Client: How does a binder hold a surface where greasy aromatic rings sit among charges of both signs? That is the problem at this site on a methyltransferase small domain-containing protein from Aphanomyces.

The target sequence is: MAHNVVAEENAERKCEWRVTVDGVVLTQNFFGAAVNATGGALWDSSLVLWESLQCRRWHGQHVLELGSGVGFLAVKLAIQGAQVVATDGDADAMHLLRDNLKRNQVASQVRTAFLPWGDDAALQAAFPSTNGPPKFDHVVGADLIYNPDFHSPLVSTLRAVCSDTTVVHLSYRIRHEEKEADFLEGLQQHFDIVSLLEVNGTSIALVELKGKPRCS

The starting minibinder, 66 residues long, is: MSMSERISKFLNRIEEELKFFEDEESVEKLKEVQEELKGKSDEEQLDLALEFIKKNATPFLVSVPQ

A model of the two together, with the target as the first chain:
């Protein structure tokens, strides 16, 4: 994996480290996410997911990112011309996300919304139902399933935001194969697994899903 | 959530990644750091945790200085 990575410590705010990856500039806060202990850091699974997505045509596509964290994918997708909604369920992560979007000059192209998974009130606030269900061409998310406690809420959120034409792209590190298999089995109740592969030279899996037709 | 709890949760996640990478030396260093954190102030815990991350968490955290 060949990326141009530069990382810098911040003497005034010790836990805030700046990283530049292929021209995207992100501030991290390793301990800044309260609900999700990892949402303030940039993990390699985000880079792997982007590598798998970058050759697609994103201009004009409507994309929802779940668990945006520091916002790497949201920035990359916005640069490619996608209409992005970037979300996270951690309020501290949302502040960091908004700052990083400004830092990369894409804040006018990316809407942010607080979205803890499985929370119907948050979903209604983010996507008011007065215009019918949300219509996304793609849903993306990197490293969303490391904590099994969030598996069922995540499935509930995916069901609520996806139509039968939406394609879901997830990456995750293979950590607990049995629990991850259970998660995928639960997804298959509502989604077809179009692709599932482990990326050569990594421990990261890529999964592509498409919703089952609701009216059949 | 306290700073101590935030640090602990993050280091537990790092431990899982290091074990996956089969980096036994780093896992052992992490266990020593986690024991050393007990009884320390939040600032001392922060310093110890960041130093460990800087030295040992590179393969899966994009963001750590080399």
């Amino acid at each position: 994996m060949a990326h141009n990575v530069v990382a810098e410590e911040n003497a005034e705010r010790k836990c805030e480290w700046r990283v530049t990856v292929d021209g995207v500039v992100l501030t991290q806060n390793f301990f800044g996410a309260a609900v999700n202990a990892t949402g303030g850091a940039l993990w390699d699974s985000s880079l792997v997911l982007w590598e798998s997505l970058q050759c697609r045509r994103w201009h004009g596509q409507h994309v929802l990112e779940l668990g945006s964290g520091v916002g790497f994918l949201a920035v990359k997708l916005a640069i490619q011309g996608a209409q992005v909604v970037a979300t996270d369920g951690d309020a501290d992560a949302m502040h960091l996300l908004r700052d990083n979007l400004k830092r990369n000059q894409v804040a006018s192209q990316v809407r942010t919304a607080f979205l803890p998974w499985g929370d119907d009130a948050a979903l209604q606030a983010a996507f008011p139902s007065t215009n019918g269900p949300p219509k996304f061409d793609h849903v993306v998310g990197a490293d969303l399933i490391y904590n099994p406690d969030f598996h069922s809420p995540l499935v509930s959120t995916l069901r609520a935001v996806c139509s039968d034409t939406t394609v879901v792209h997830l990456s995750y590190r293979i950590r607990h194969e049995e629990k991850e298999a259970d998660f995928l089995e639960g997804l298959q109740q509502h989604f077809d697994i179009v692709s599932l592969l482990e990326v050569n030279g990594t421990s990261i899996a890529l999964v592509e899903l498409k919703g089952k037709p609701r009216c059949s | 959530m306290s700073m101590s709890e935030r640090i602990s949760k993050f280091l537990n996640r790092i431990e899982e990644e290091l074990k996956f990478f089969e980096d036994e030396e780093s896992v052992e260093k992490l266990k020593e750091v986690q024991e050393e954190l007990k009884g320390k102030s939040d600032e001392e815990q922060l310093d110890l945790a960041l130093e460990f991350i800087k030295k040992n968490a590179t393969p899966f955290l994009v963001s750590v200085p080399q």

Consultant: It uses two helices and a tail. Its first helix lies across target Phe30, Phe31 and Trp43, its third covers target Lys14, Trp17 and Phe31, and its tail makes backbone hydrogen bonds to target Leu42 and Asp44. All structures here are predicted, and each effect reflects a computed assessment of the interface, not a measurement.

Client: With that design as the current lead, what does Lys9→Gly do in the first helix?

Consultant: Predicted affinity is essentially unchanged. Lysine rests against target Ala37, while glycine only grazes target Val35. That packing appears dispensable, and the current lead stays.

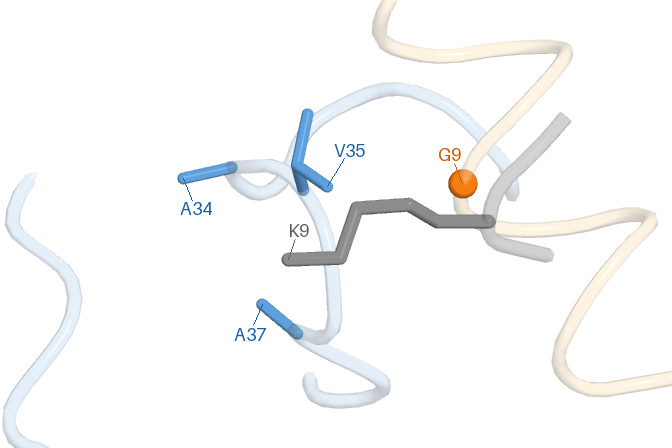
Lys9→Gly, with the old side chain in gray, the new residue in orange, and target Ala34, Val35 and Ala37 in blue. Throughout, dashed lines are the polar contacts of just the one model drawn; the description keeps to bonds found in a majority of the models.

Client: And Pro65→Trp, in the tail?

Consultant: It ties in silico and is not kept. Proline lies against target Ala7 and Trp17, whereas tryptophan settles on target Val5, Asp44 and Leu47. The big ring seems to trade one patch for a comparable one.

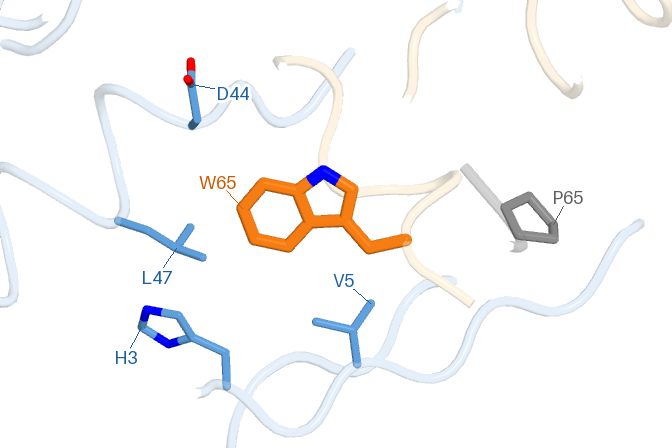
Pro65→Trp near target Val5, Asp44 and Leu47, with the old binder laid onto the new pose.

Client: What about Phe10→Arg with Arg13→Pro, both in the first helix?

Consultant: This mutant is predicted to bind more weakly. Binder Phe10 normally nestles among target Phe30, Phe31, Ala41 and Trp43, while binder Arg13 hydrogen-bonds to target Thr38 and pairs with target Asp143. The mutant has no reliable placement, so I can only infer that a charge among those rings, a helix-breaking proline, or both are responsible.

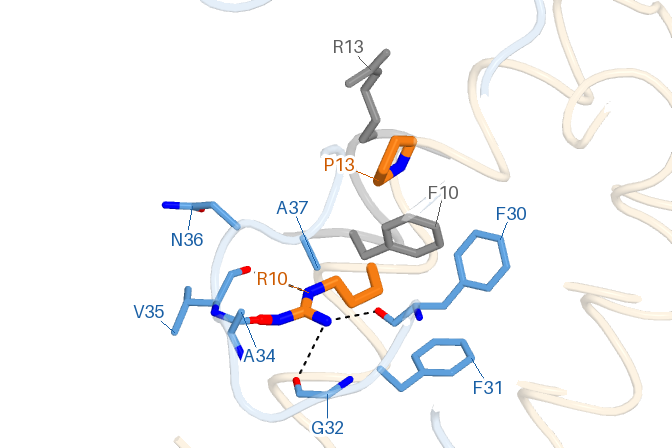
Phe10→Arg and Arg13→Pro, with target Phe30, Phe31, Ala34 and Ala37.

Client: Does Ala49→Ser in the third helix matter?

Consultant: Predicted binding holds level, so alanine stays. Both small side chains only brush target Phe31, which probably leaves the added hydroxyl little to affect.

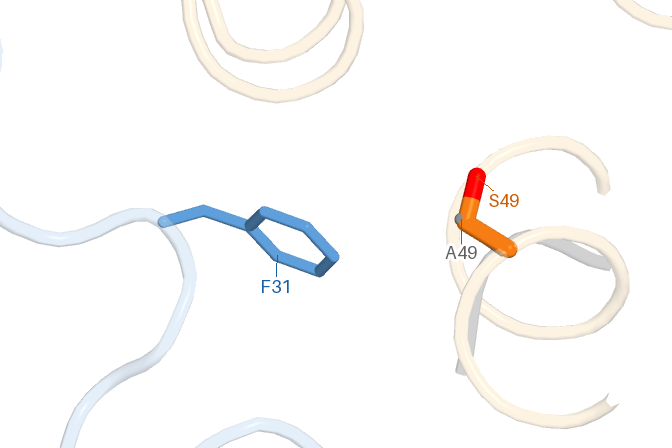
Ala49→Ser beside target Phe31.

Client: How about Ile53→Met in that helix, plus Ser63→Leu in the tail?

Consultant: There is no appreciable predicted gain or loss, and neither is retained. Methionine meets target Trp17 instead of isoleucine's partners, Phe30 and Phe31. Leucine gives up serine's hydrogen bond to target Gln28 for greasy contact with target Trp17 and Phe30, while the backbone of binder Val62 picks up Gln28. These exchanges may cancel.

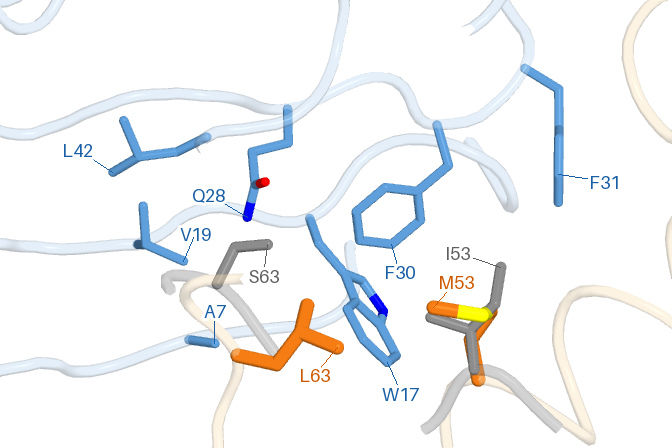
Ile53→Met and Ser63→Leu, with target Trp17, Gln28, Phe30 and Phe31.

Client: What happens with Glu17→Trp in the first helix and Phe60→Asn in the tail?

Consultant: Predicted affinity is lower. Binder Glu17 forms salt bridges with target Arg173 and Arg175, and both original residues touch target Trp43. The new contacts are uncertain, but neither replacement offers those arginines a negative charge, and asparagine has less surface for packing. Either substitution could contribute.

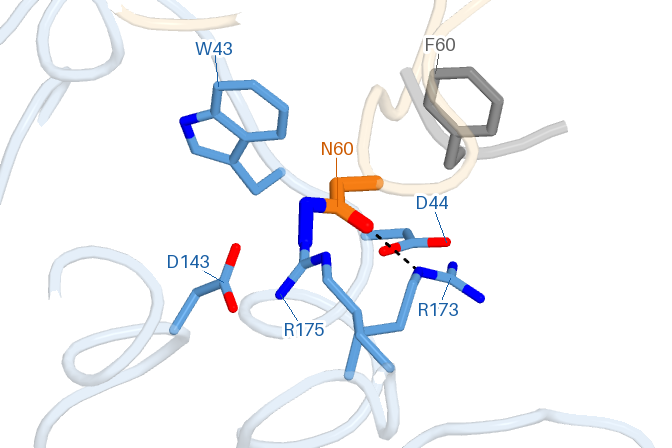
Phe60→Asn, with target Trp43, Asp44, Arg173 and Arg175.

Client: And Glu17→Asp alone?

Consultant: It is predicted to bind about as tightly, so glutamate remains. The shorter acid loses target Trp43 and the salt bridge to target Arg173, though it still touches that arginine and pairs with target Arg175. Keeping the charge may be enough here.

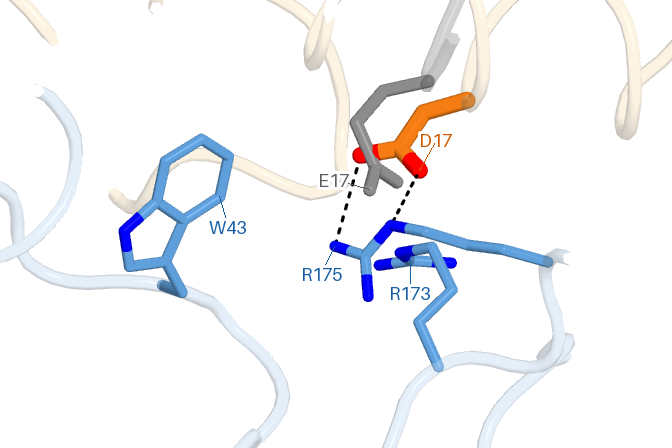
Glu17→Asp, with target Trp43, Arg173 and Arg175.

Client: What does Phe60→Asp do?

Consultant: It brings a large predicted gain and becomes the current lead. Aspartate preserves phenylalanine's contact with target Trp43 and its backbone hydrogen bond to target Asp44, then adds salt bridges to target Arg173 and Arg175. That attraction apparently outweighs both the nearby negative charge of Asp44 and some lost packing between the first helix and Trp43. As the only substitution, it earns the credit.

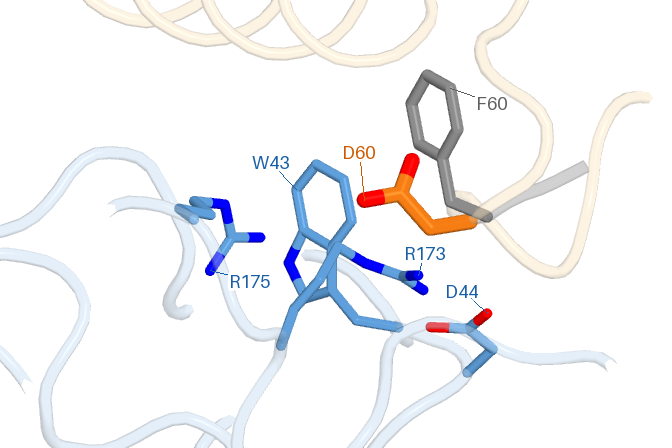
Phe60→Asp, with target Trp43, Asp44, Arg173 and Arg175.

Client: From there, what about Asp47→Trp in the third helix with Asp60→His?

Consultant: The mutant underperforms by a wide margin in silico. Binder Asp47 pairs with target Lys14, and binder Asp60 with the two arginines. No dependable pose emerges, but removing acids from both basic patches is a plausible cause.

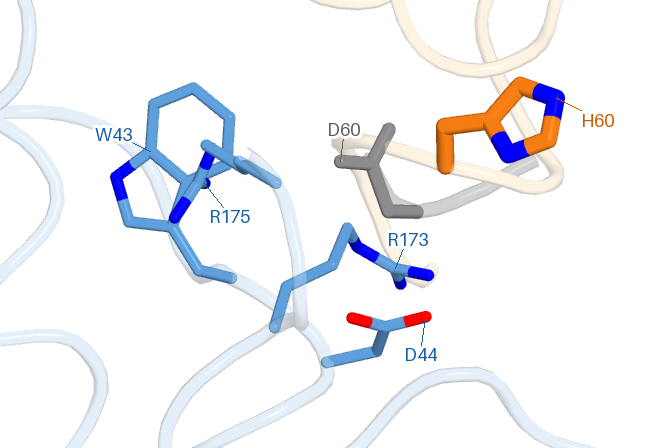
Asp60→His, with target Trp43, Asp44, Arg173 and Arg175.

Client: How do Phe10→Leu and Arg13→Gly fare together?

Consultant: They are predicted to weaken binding greatly. In the current lead, Phe10 contacts target Phe30, Phe31 and Trp43, and Arg13 reaches target Thr38, Tyr146 and Asp143. Leucine may fill the aromatic cluster poorly, while glycine removes a side chain and can loosen a helix. With the mutant's position uncertain, both remain inferences.

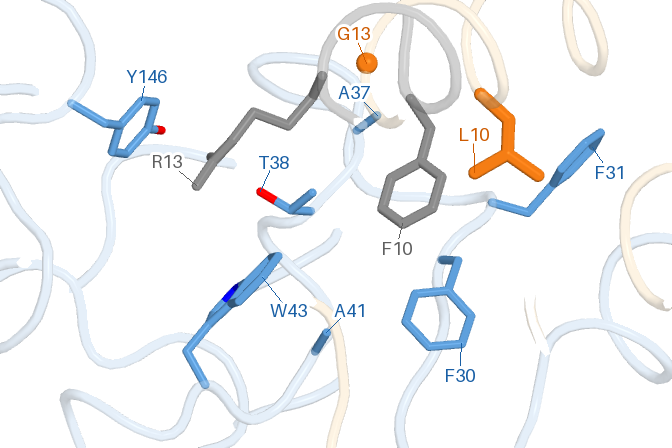
Phe10→Leu and Arg13→Gly, with target Phe30, Phe31, Thr38, Trp43 and Tyr146.

Client: And Leu46→Tyr in the third helix, with Val62→Phe in the tail?

Consultant: Predicted affinity is much lower. Binder Leu46 sits against target Lys14, Cys15 and Phe31. Binder Val62 tucks among target Val5, Leu42, Trp43, Asp44 and Leu47, with a backbone hydrogen bond to Leu42. Larger rings could crowd either spot, although the mutant cannot be placed well enough to tell.

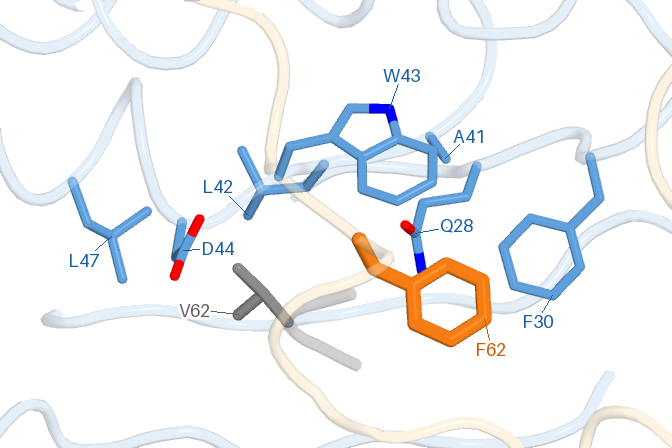
Val62→Phe laid onto the earlier design's pose, with target Leu42, Trp43, Asp44 and Leu47.

Client: What if Glu17→Asp is combined with Leu46→Phe?

Consultant: That gives a predicted loss. Either acid pairs with target Arg175, while phenylalanine keeps target Cys15 and Phe31 but loses leucine's contact with target Lys14. Some packing is gained elsewhere, but binder Arg6 and Lys9 lose hydrogen bonds to the target backbone. The ring is the likelier cause, since Glu17→Asp alone is neutral, but that comparison lacks binder Asp60.

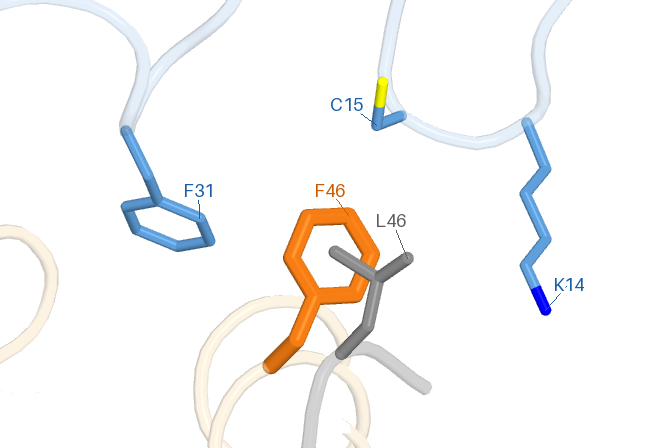
Leu46→Phe, with target Lys14, Cys15 and Phe31.

Client: What about Phe10→Ile and Phe20→Asp, along the first helix?

Consultant: The mutant is predicted to bind far more weakly. It removes one ring from the target's aromatic cluster and another that lies against target Arg173, Arg175 and Ser203. Its own contacts are unresolved, so lost packing is only a likely explanation. Adding an acid near arginines evidently does not guarantee a predicted gain.

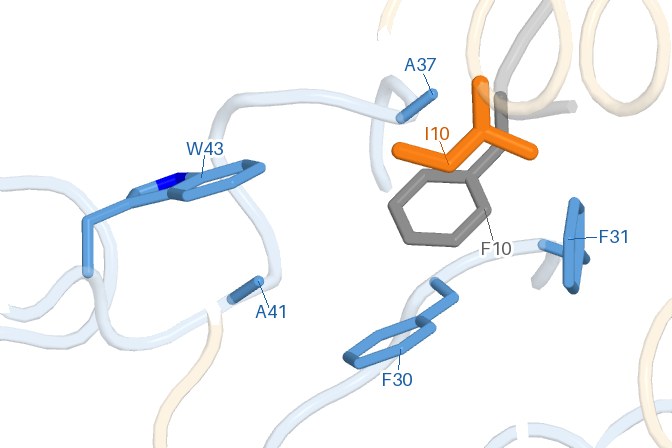
Phe10→Ile, with target Phe30, Phe31 and Trp43.

Client: And Arg13→Phe with Thr58→Pro, in the loop after the third helix?

Consultant: Predicted affinity is higher, and both join the current lead. Phenylalanine forfeits arginine's salt bridge to target Asp143 but keeps target Thr38 and Tyr146, adds target Trp43, and removes a positive charge near target Arg175. Threonine only skims Trp43, and proline makes no consistent target contact, though it might stiffen the loop. The hydrogen bond to target Leu42 also passes from binder Val62 to Ser63. The ring looks well suited to its aromatic neighbours, but the two effects cannot be separated.

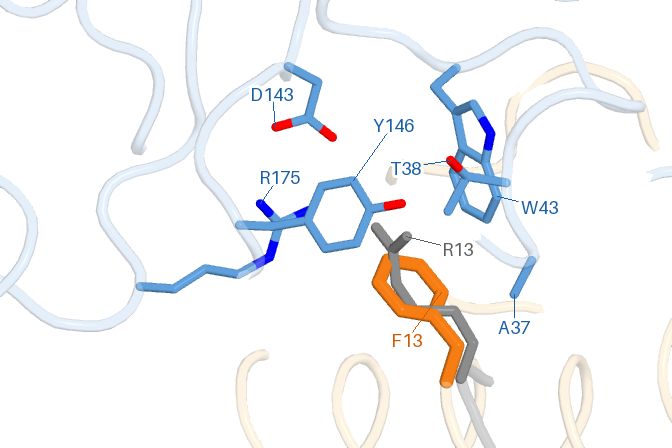
Arg13→Phe, with target Thr38, Trp43, Asp143, Tyr146 and Arg175.

Client: How does Leu46→Ile with Ser63→Gly compare?

Consultant: It outperforms the current lead in silico, and both are kept. Leucine touches only target Phe31 in that design, whereas isoleucine also reaches target Lys14 and Cys15. Glycine sheds serine's side-chain hydrogen bonds and its contact with target Val19, yet retains the backbone bond to target Gln28. Binder Val62 also regains its backbone bond to target Leu42. Closer helix packing, a more accommodating tail, or both could explain the result.

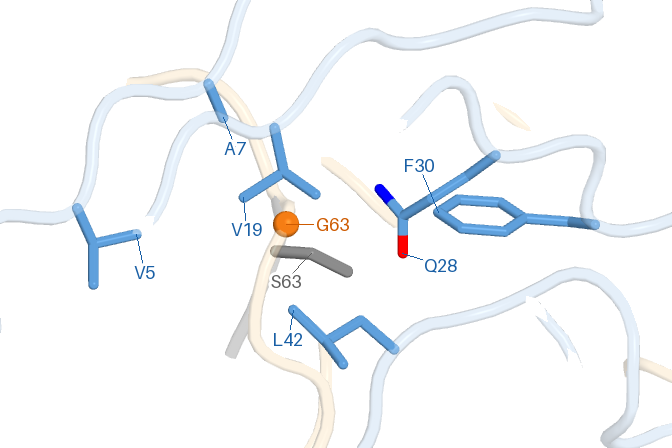
Ser63→Gly, with target Val19, Gln28 and Leu42.

Client: Which design ranks highest overall?

Consultant: That one, carrying Arg13→Phe, Leu46→Ile, Thr58→Pro, Phe60→Asp and Ser63→Gly. It is predicted to bind far more tightly than the start, with a confidently modelled interface.

Its sequence is: MSMSERISKFLNFIEEELKFFEDEESVEKLKEVQEELKGKSDEEQIDLALEFIKKNAPPDLVGVPQ

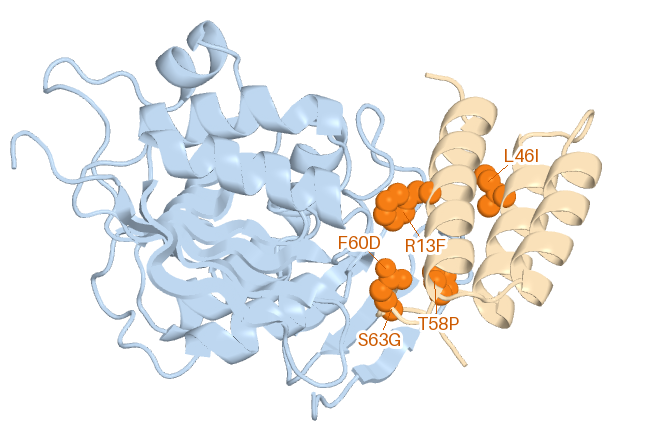
The whole final complex, with the target in pale blue, the binder in pale orange, and side chains that differ from the start as orange spheres.

Client: So what does this target want from a binder?

Consultant: The predictions most clearly favor aspartate at binder position 60, facing target Arg173 and Arg175. The best design also keeps an acid at 17 for that patch, and acids at 43 and 47 for target Lys14.

The other preferences rest on paired substitutions and are less certain. The predictions favor phenylalanine at binder positions 10 and 13 against the target's rings, and at 20 against its arginines. They favor aliphatic side chains at 46 and 62, namely isoleucine and valine, and a tail whose backbone can hydrogen-bond to target Gln28, Leu42 and Asp44, here with proline at 58 and glycine at 63. Binder positions 9, 49 and 65 tolerate the substitutions tried.

The changes to avoid, going by the predicted losses, are replacing binder Phe10, putting proline or glycine at 13, placing aromatic rings at 46 or 62, and removing the acids that face the target's basic patches.